# Antibody variants against a YCII-related domain protein

The target was a YCII-related domain-containing protein from the Bacteroidota/Chlorobiota group. Its site consisted mainly of a loop and neighboring helical surfaces, and the binder was an antibody Fv with a heavy chain (HC) and a light chain (LC).

Target sequence: MKKYVLVLLKTGSVTNLGKTATDSLFAGHMTNINRLAENGKLVVAGPFFKNDKYRGIFILNATTIEEGKQLVETDPAIKANLLEAEMLLWYGSAALSETLEIHKRIEKKSH

Starting Fv: VH: QVQLVQSGAEVKKPGSSVKVSCKASGYTFSNSVIEWVRQAPGQGLEWMGLIIPSFDATDYNQRFKGRVTITADESTSTAYMELSSLRSEDTAVYYCARHPISDLGVLKLWGQGTLVTVSS VL: DIVMTQTPLSLSVTPGQPASISCRSSQSLLDDNGKNRLHWYLQKPGQSPQLLIYEASNRASGVPDRFSGSGSGTDFTLKISRVEAEDVGVYYCMQDGGDPLTFGQGTKLEIK

Modelled complex:
Amino acid sequence: MKKYVLVLLKTGSVTNLGKTATDSLFAGHMTNINRLAENGKLVVAGPFFKNDKYRGIFILNATTIEEGKQLVETDPAIKANLLEAEMLLWYGSAALSETLEIHKRIEKKSH
Amino acid sequence: QVQLVQSGAEVKKPGSSVKVSCKASGYTFSNSVIEWVRQAPGQGLEWMGLIIPSFDATDYNQRFKGRVTITADESTSTAYMELSSLRSEDTAVYYCARHPISDLGVLKLWGQGTLVTVSS
Amino acid sequence: DIVMTQTPLSLSVTPGQPASISCRSSQSLLDDNGKNRLHWYLQKPGQSPQLLIYEASNRASGVPDRFSGSGSGTDFTLKISRVEAEDVGVYYCMQDGGDPLTFGQGTKLEIK
């Protein structure tokens, strides 16, 4: 068993931006996800189906809430309040930290 | 009090480039979306793209992708729009416009416009 | 692109009379937050556009209450209850619910 930070991504307080500005900030969100995954800091990411309030989760390779906050502070969608991050300390399988390497081995394209 | 002041009118030859500046006074760019809109003589308004300076994030209207570059310098509170490979149909008044991320997210504050004339 | 169609393209109005401008979009402008991403602008002669109405029905700060907006989805209307001489110019609807942002062709309002 290993400590992780579970991040619950919720719809943020900013709801009045047009599509082009929103899309630009979410493109930065996806870049940040990829960067954290490449650095071994993000082990799981997944969106929720059919949910207006809850957008998805991250599982971060981090041991404190404060460390988790620092990792997501670079996310432009979170910084701009398009998304709100709620964080929980979570115990999970130590094998989860190896999913990134397994995913890369089975992935056909660099995405 | 916030104003957007644009650079002066320009006359350009086809095939050249133009770079229009848009300077904010009385406000910083730190919570801003800067958008560029043009208007050909006697025509309507056409969106070109935007920048969010705090995140160095851009988006472009695909009809201009490859010819338009939008940048910003937060230290001078100035945004720039550069349009390359100019054609006669690029003759227009070019506007910058600003709105904050966290308040009213619609184009409210506009620059005075910059006439760019492309002729041989 | 979302096509924005304004009607009429030109209006000639006697001062003190009402005016109405229609804007129709090729796709619904209602977003996931329940907001209509439709805005109205006035461009007075020789000036930059100025915001009148945002999100279909909300007056921008400093806009007189004789201006009102209504509609939802694909059909929107701007109304001026009593036209004044200062209202002359070209009225544009604009959508920011799609990419790229697009404007209607404009409606020129003149005083008779």

All structures were modeled, so every effect on binding was a prediction rather than a measurement. Residues were numbered sequentially along each chain, not by an antibody scheme. Each variant was built on and compared with the reference, the best design up to that point.

## CDR-H2 and CDR-L3

The first change, HC Phe55Tyr, added a hydroxyl in CDR-H2. The starting Fv could not be placed reliably on the target, so the contacts of Phe55 were unknown. The change was flagged as a predicted affinity gain. Tyr55 rested against target Leu25, Pro76, Lys79 and Ala80, where a ring with a polar tip probably suited a largely nonpolar patch with polar edges. This variant became the reference.

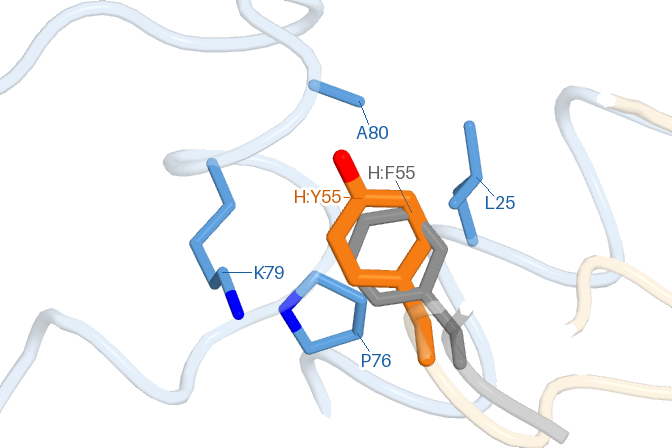
HC Phe55Tyr, with the old side chain in gray, the new one in orange, and target Leu25, Pro76, Lys79 and Ala80 in blue. These views use one predicted model apiece and draw its polar contacts as dashes; the description keeps to bonds found in a majority of the models.

LC Asp96Pro replaced a CDR-L3 residue that lay against target Gly18 and shared a backbone-to-backbone hydrogen bond with target Lys19. Predicted recognition of the target was far poorer than in the reference. No reliable binding mode emerged. Proline restricts the backbone and lacks an amide hydrogen, which may have disrupted the pairing.

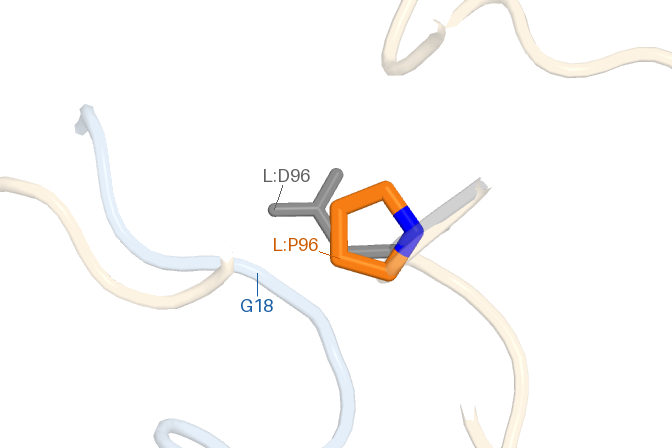
LC Asp96Pro, overlaid on the reference pose, with target Gly18.

HC Leu50Ile + Tyr55Phe altered two CDR-H2 residues: Leu50 touched target Thr20 and Ala21, and Tyr55 covered the patch around target Pro76. Of the two designs, the better predicted binder was the reference. The variant's placement was uncertain. Losing the tyrosine hydroxyl could have explained this, leaving the effect of Ile50 unresolved.

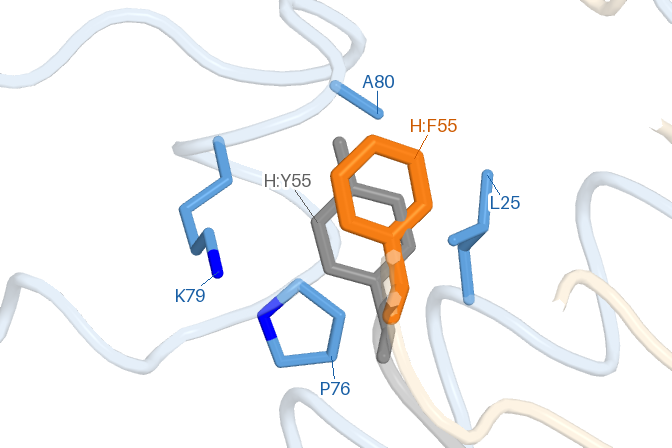
HC Tyr55Phe with target Leu25, Pro76, Lys79 and Ala80.

LC Gly98Ala added a methyl group where CDR-L3 grazed target Lys19 and Thr20. Modeling suggested that it greatly loosened binding. No dependable contacts could be assigned, but the position may have had little spare room or needed a backbone shape peculiar to glycine.

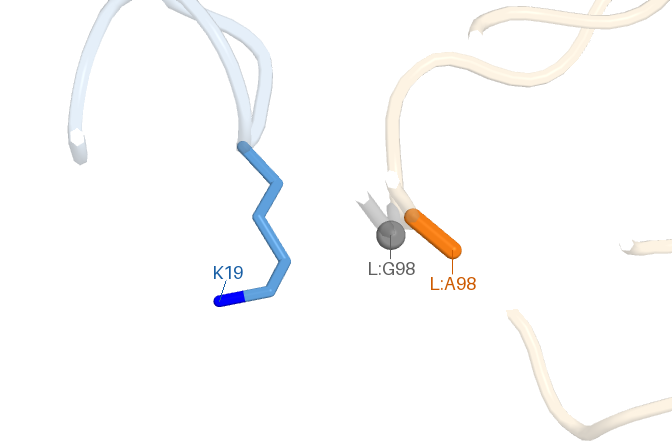
LC Gly98Ala beside target Lys19.

## The target's loop and adjoining helix

In HC Gly105Arg + LC Asn33Asp, the CDR-H3 glycine had brushed target Asn16, Leu17 and Gly18, while the CDR-L1 asparagine had touched target Thr15 and hydrogen-bonded to its backbone. Predicted binding strength shrank sharply, and the Fv had no clear placement. Crowding by arginine or loss of asparagine's hydrogen-bond donor could each have been responsible.

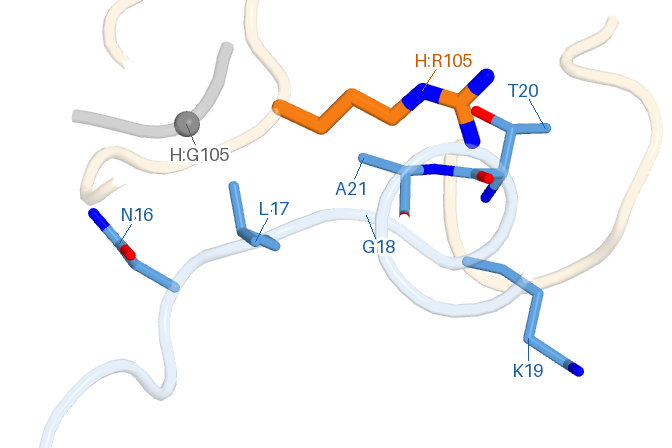
HC Gly105Arg, overlaid on the reference pose, with target Asn16 through Ala21.

LC Asp96Asn + Leu101Pro changed the CDR-L3 aspartate at target Gly18 and Lys19, together with a leucine that contacted target Thr20. The pair was flagged as a predicted affinity loss. The model gave no trustworthy complex, and the effect of removing a charge could not be separated from that of introducing proline.

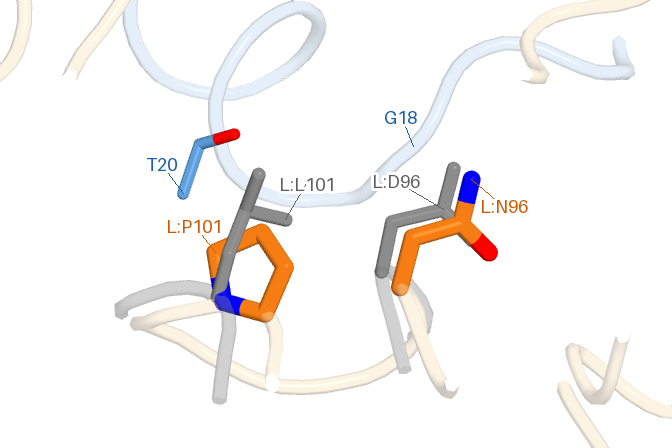
LC Asp96Asn + Leu101Pro with target Gly18 and Thr20.

HC Ile52His replaced a CDR-H2 side chain that leaned on target Leu25. Computed recognition fell far below that of the reference, with no settled binding mode. A flat, polar imidazole was probably a poor substitute for an aliphatic group against leucine.

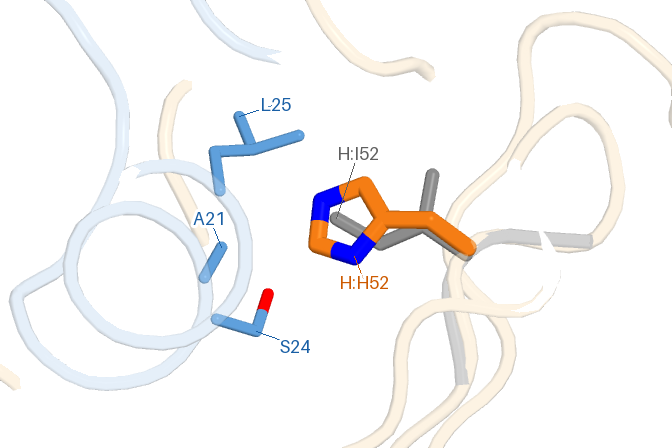
HC Ile52His, overlaid on the reference pose, with target Ala21, Ser24 and Leu25.

LC Gly98Glu put an acid in place of the glycine that skimmed target Lys19 and Thr20. Between this variant and the reference, the reference was by far the better predicted binder. The variant could not be positioned reliably, despite the nearby lysine's opposite charge. Since alanine had also fared badly, the likely problem was having a side chain here at all.

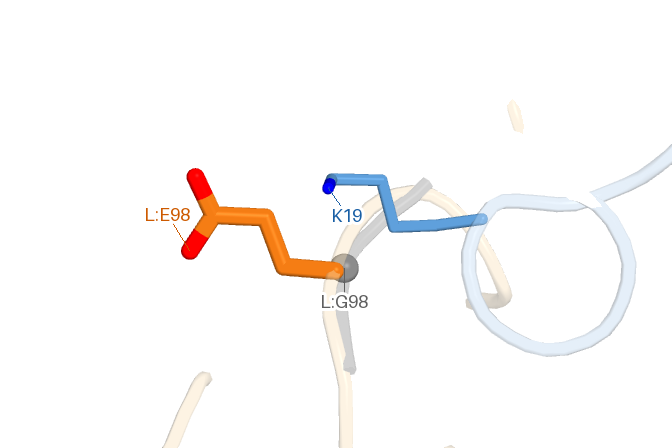
LC Gly98Glu, overlaid on the reference pose, with target Lys19.

## The helix face and the HC loops

HC Asp59Arg reversed the charge of a CDR-H2 residue in marginal contact with target Thr20 and Ser24. The modeled complex suggested tighter binding than in the reference. Arg59 lay against target Thr20 and Asp23 and formed a salt bridge with the latter, although HC Ala57 drew back from target Ser24. Longer reach and complementary charge probably both helped, and the change was carried forward.

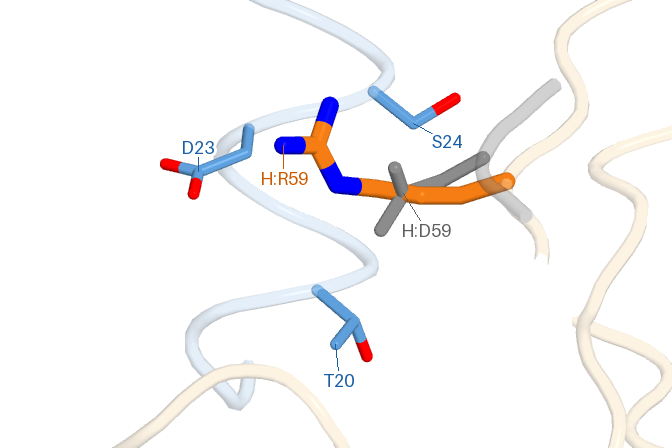
HC Asp59Arg with target Thr20, Asp23 and Ser24.

HC Tyr55Phe + LC Asp96Pro changed both the ring on the target's Pro76 patch and the residue paired with the backbone of target Lys19. Expected binding strength dropped steeply. No reliable complex remained, consistent with the earlier single comparisons favoring tyrosine and aspartate at these positions.

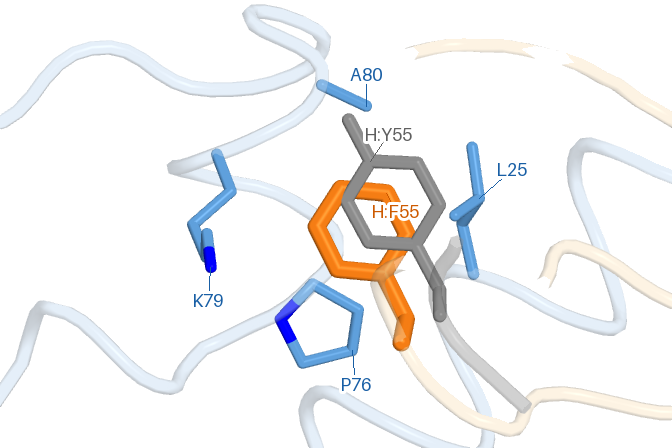
HC Tyr55Phe beside target Leu25, Pro76, Lys79 and Ala80.

HC Arg59Asp + Asp103Glu removed the arginine bridging to target Asp23 and lengthened a CDR-H3 residue whose backbone hydrogen-bonded to target Asn16. The flag on this pair was a predicted loss of affinity. Glu103 kept the backbone bond, and HC Ile101 gained contact with target Val14 and Leu17. However, Asp59 sat close to target Asp23, making repulsion between acids a plausible cause.

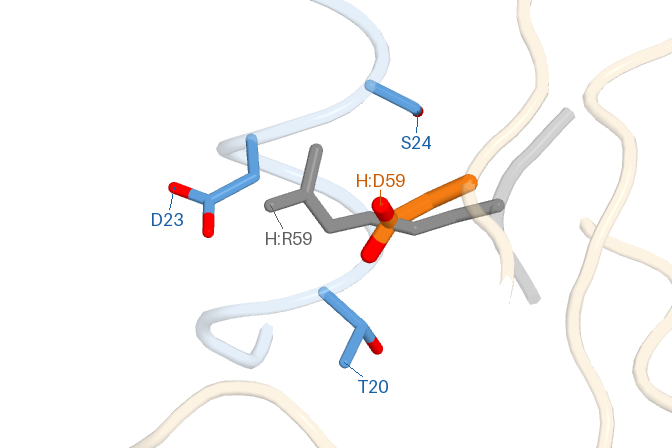
HC Arg59Asp with target Thr20, Asp23 and Ser24.

HC Ala57Ile + His99Ile changed two lightly engaged residues, the first in CDR-H2 near target Ser24 and the second in CDR-H3 near target Leu17. Predicted recognition improved greatly, and this variant became the reference. Ile57 settled against target Ser24 and Leu25, while Ile99 only grazed target Asn16 and Leu17.

Elsewhere, HC Tyr55 gained a hydrogen bond to the backbone of target Ala80, and HC Ile101 reached target Val14. The backbone hydrogen bond to target Asn16 passed from HC Asp103 to HC Pro100, and HC Arg59 lost its contact and salt bridge with target Asp23. Fuller nonpolar packing and a repositioned CDR-H3 may both have contributed, but neither change was tested alone.

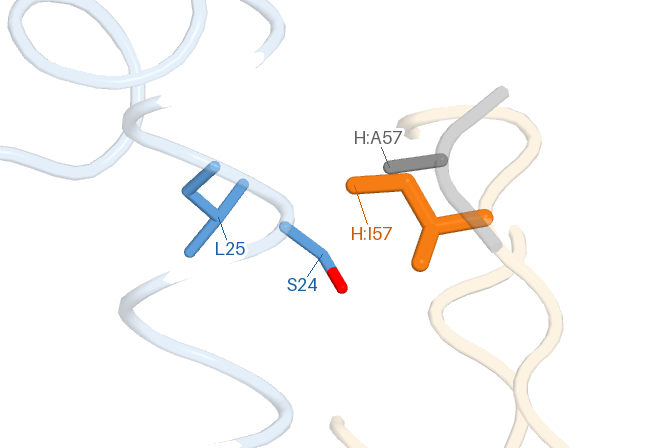
HC Ala57Ile with target Ser24 and Leu25.

## The stretch from target Ser13 to Thr20

LC Arg37Tyr replaced a CDR-L1 arginine that hydrogen-bonded to the backbone of target Asn16 and Leu17. Of the two designs, the reference was predicted to bind better. Tyr37 lay against target Gly18 and Lys19 instead. LC Lys35 traded its packing against target Thr15 for hydrogen bonds to the backbone of target Thr15 and Leu17, and LC Asp99 left target Thr20. Arginine's several donors probably suited the loop's carbonyls better than a ring did.

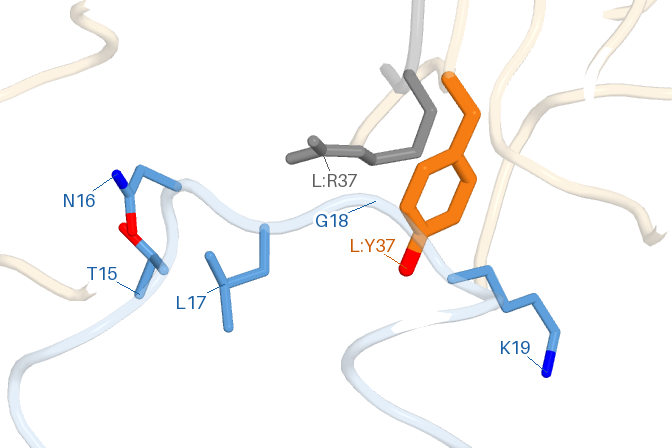
LC Arg37Tyr with target Thr15 through Lys19.

HC Pro100Thr + Asp103Arg altered CDR-H3, where the proline's backbone bonded to target Asn16 and the aspartate touched and hydrogen-bonded to target Ser13. The modeled complex pointed to looser binding. Thr100 kept the backbone bond and HC Ser102 added another to target Asn16, but Arg103 met target Ser13 without a hydrogen bond. Either that loss or a more flexible loop could have been the cause.

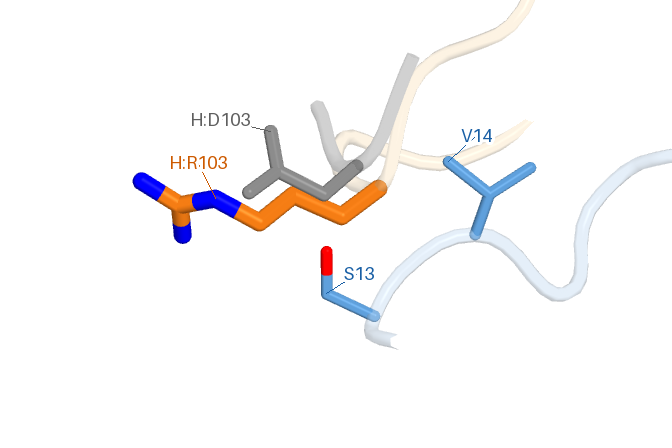
HC Asp103Arg with target Ser13 and Val14.

HC Val106Ser put a smaller, polar residue where CDR-H3 rested on target Asn16. Predicted binding strength persisted at about the same level, and the reference was kept. Ser106 made only glancing contact with the asparagine, suggesting that the valine's packing had contributed little.

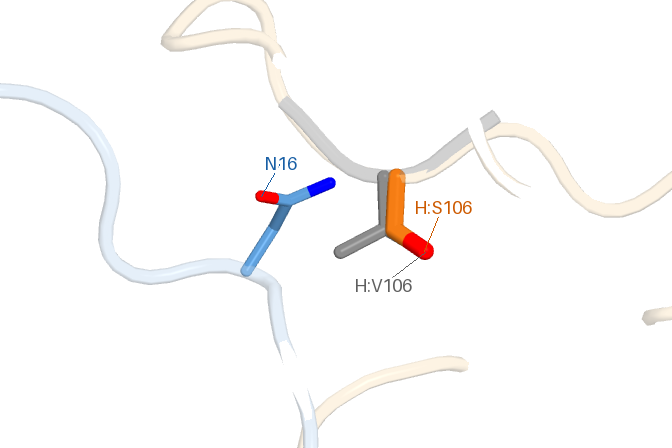
HC Val106Ser beside target Asn16.

HC Arg59Asp + LC Arg37Tyr removed one arginine touching target Thr20 and another bonded to the backbone of target Asn16 and Leu17. The combination was flagged as a large predicted affinity loss. The LC contacts shifted as they had with Arg37Tyr alone, and HC Asp59 still touched target Thr20, though HC Leu50 no longer did. The larger penalty suggested that position 59 mattered even without its salt bridge, perhaps because an acid was unwelcome near target Asp23.

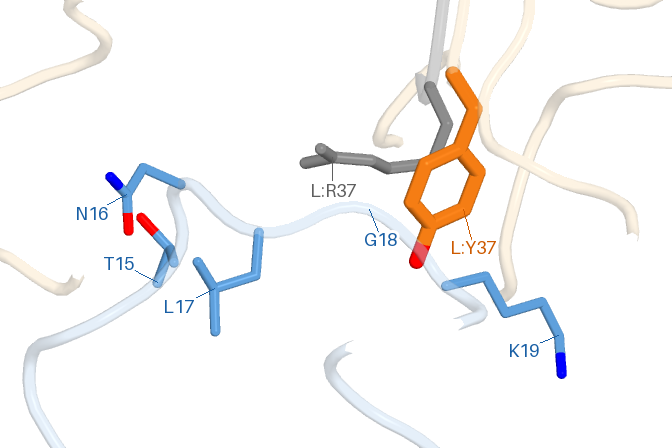
LC Arg37Tyr beside target Thr15 through Lys19.

LC Asp99Glu lengthened a CDR-L3 acid that contacted target Thr20. Predicted recognition was about equal to that of the reference, which was retained. Glu99 kept the contact and added a hydrogen bond to the threonine, while HC Ile101 lost touch with target Val14. The two effects may have offset each other.

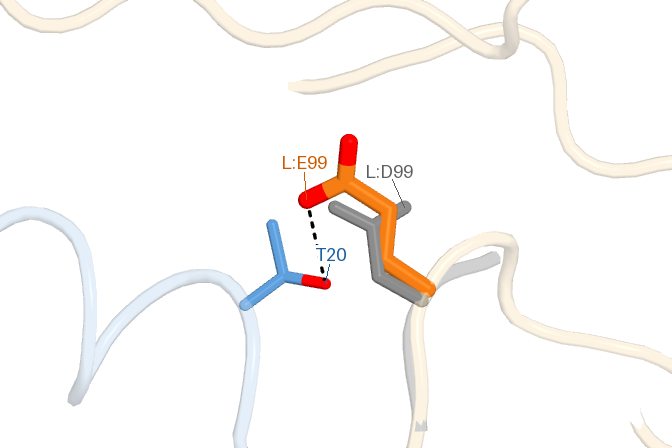
LC Asp99Glu beside target Thr20.

## The whole interface

The best design overall carried HC Phe55Tyr + Ala57Ile + Asp59Arg + His99Ile, with the LC unchanged. It was predicted to bind far better than the start, and its interface was modeled with moderate confidence.

Final Fv: VH: QVQLVQSGAEVKKPGSSVKVSCKASGYTFSNSVIEWVRQAPGQGLEWMGLIIPSYDITRYNQRFKGRVTITADESTSTAYMELSSLRSEDTAVYYCARIPISDLGVLKLWGQGTLVTVSS VL: DIVMTQTPLSLSVTPGQPASISCRSSQSLLDDNGKNRLHWYLQKPGQSPQLLIYEASNRASGVPDRFSGSGSGTDFTLKISRVEAEDVGVYYCMQDGGDPLTFGQGTKLEIK

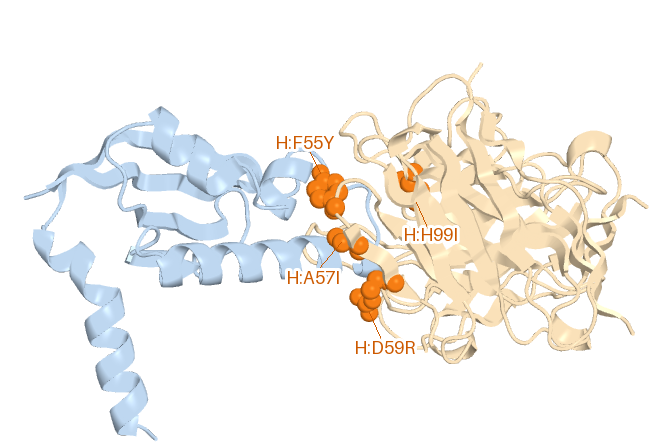
The final complex, with the target in pale blue, the binder in pale orange, and side chains that differ from the start as orange spheres.

On the target's helices, the predictions favored nonpolar packing from CDR-H2: isoleucine at HC 52 against target Leu25, and tyrosine at HC 55 across target Leu25, Pro76, Lys79 and Ala80. Isoleucines at HC 57 and 99 were favored as a pair, and arginine was preferred to aspartate at HC 59, near target Thr20 and Asp23.

Along the target's loop, they favored hydrogen bonds to the target backbone, made by LC Arg37 and the main chain of LC Asp96, with glycine kept at LC 98. CDR-H3 supplied further contacts through HC Pro100, Ile101 and Asp103. Serine at HC 106 and glutamate at LC 99 were tolerated without clear gain. The predictions argued against proline at LC 96, a side chain at LC 98, tyrosine at LC 37, histidine at HC 52 and removal of the hydroxyl at HC 55.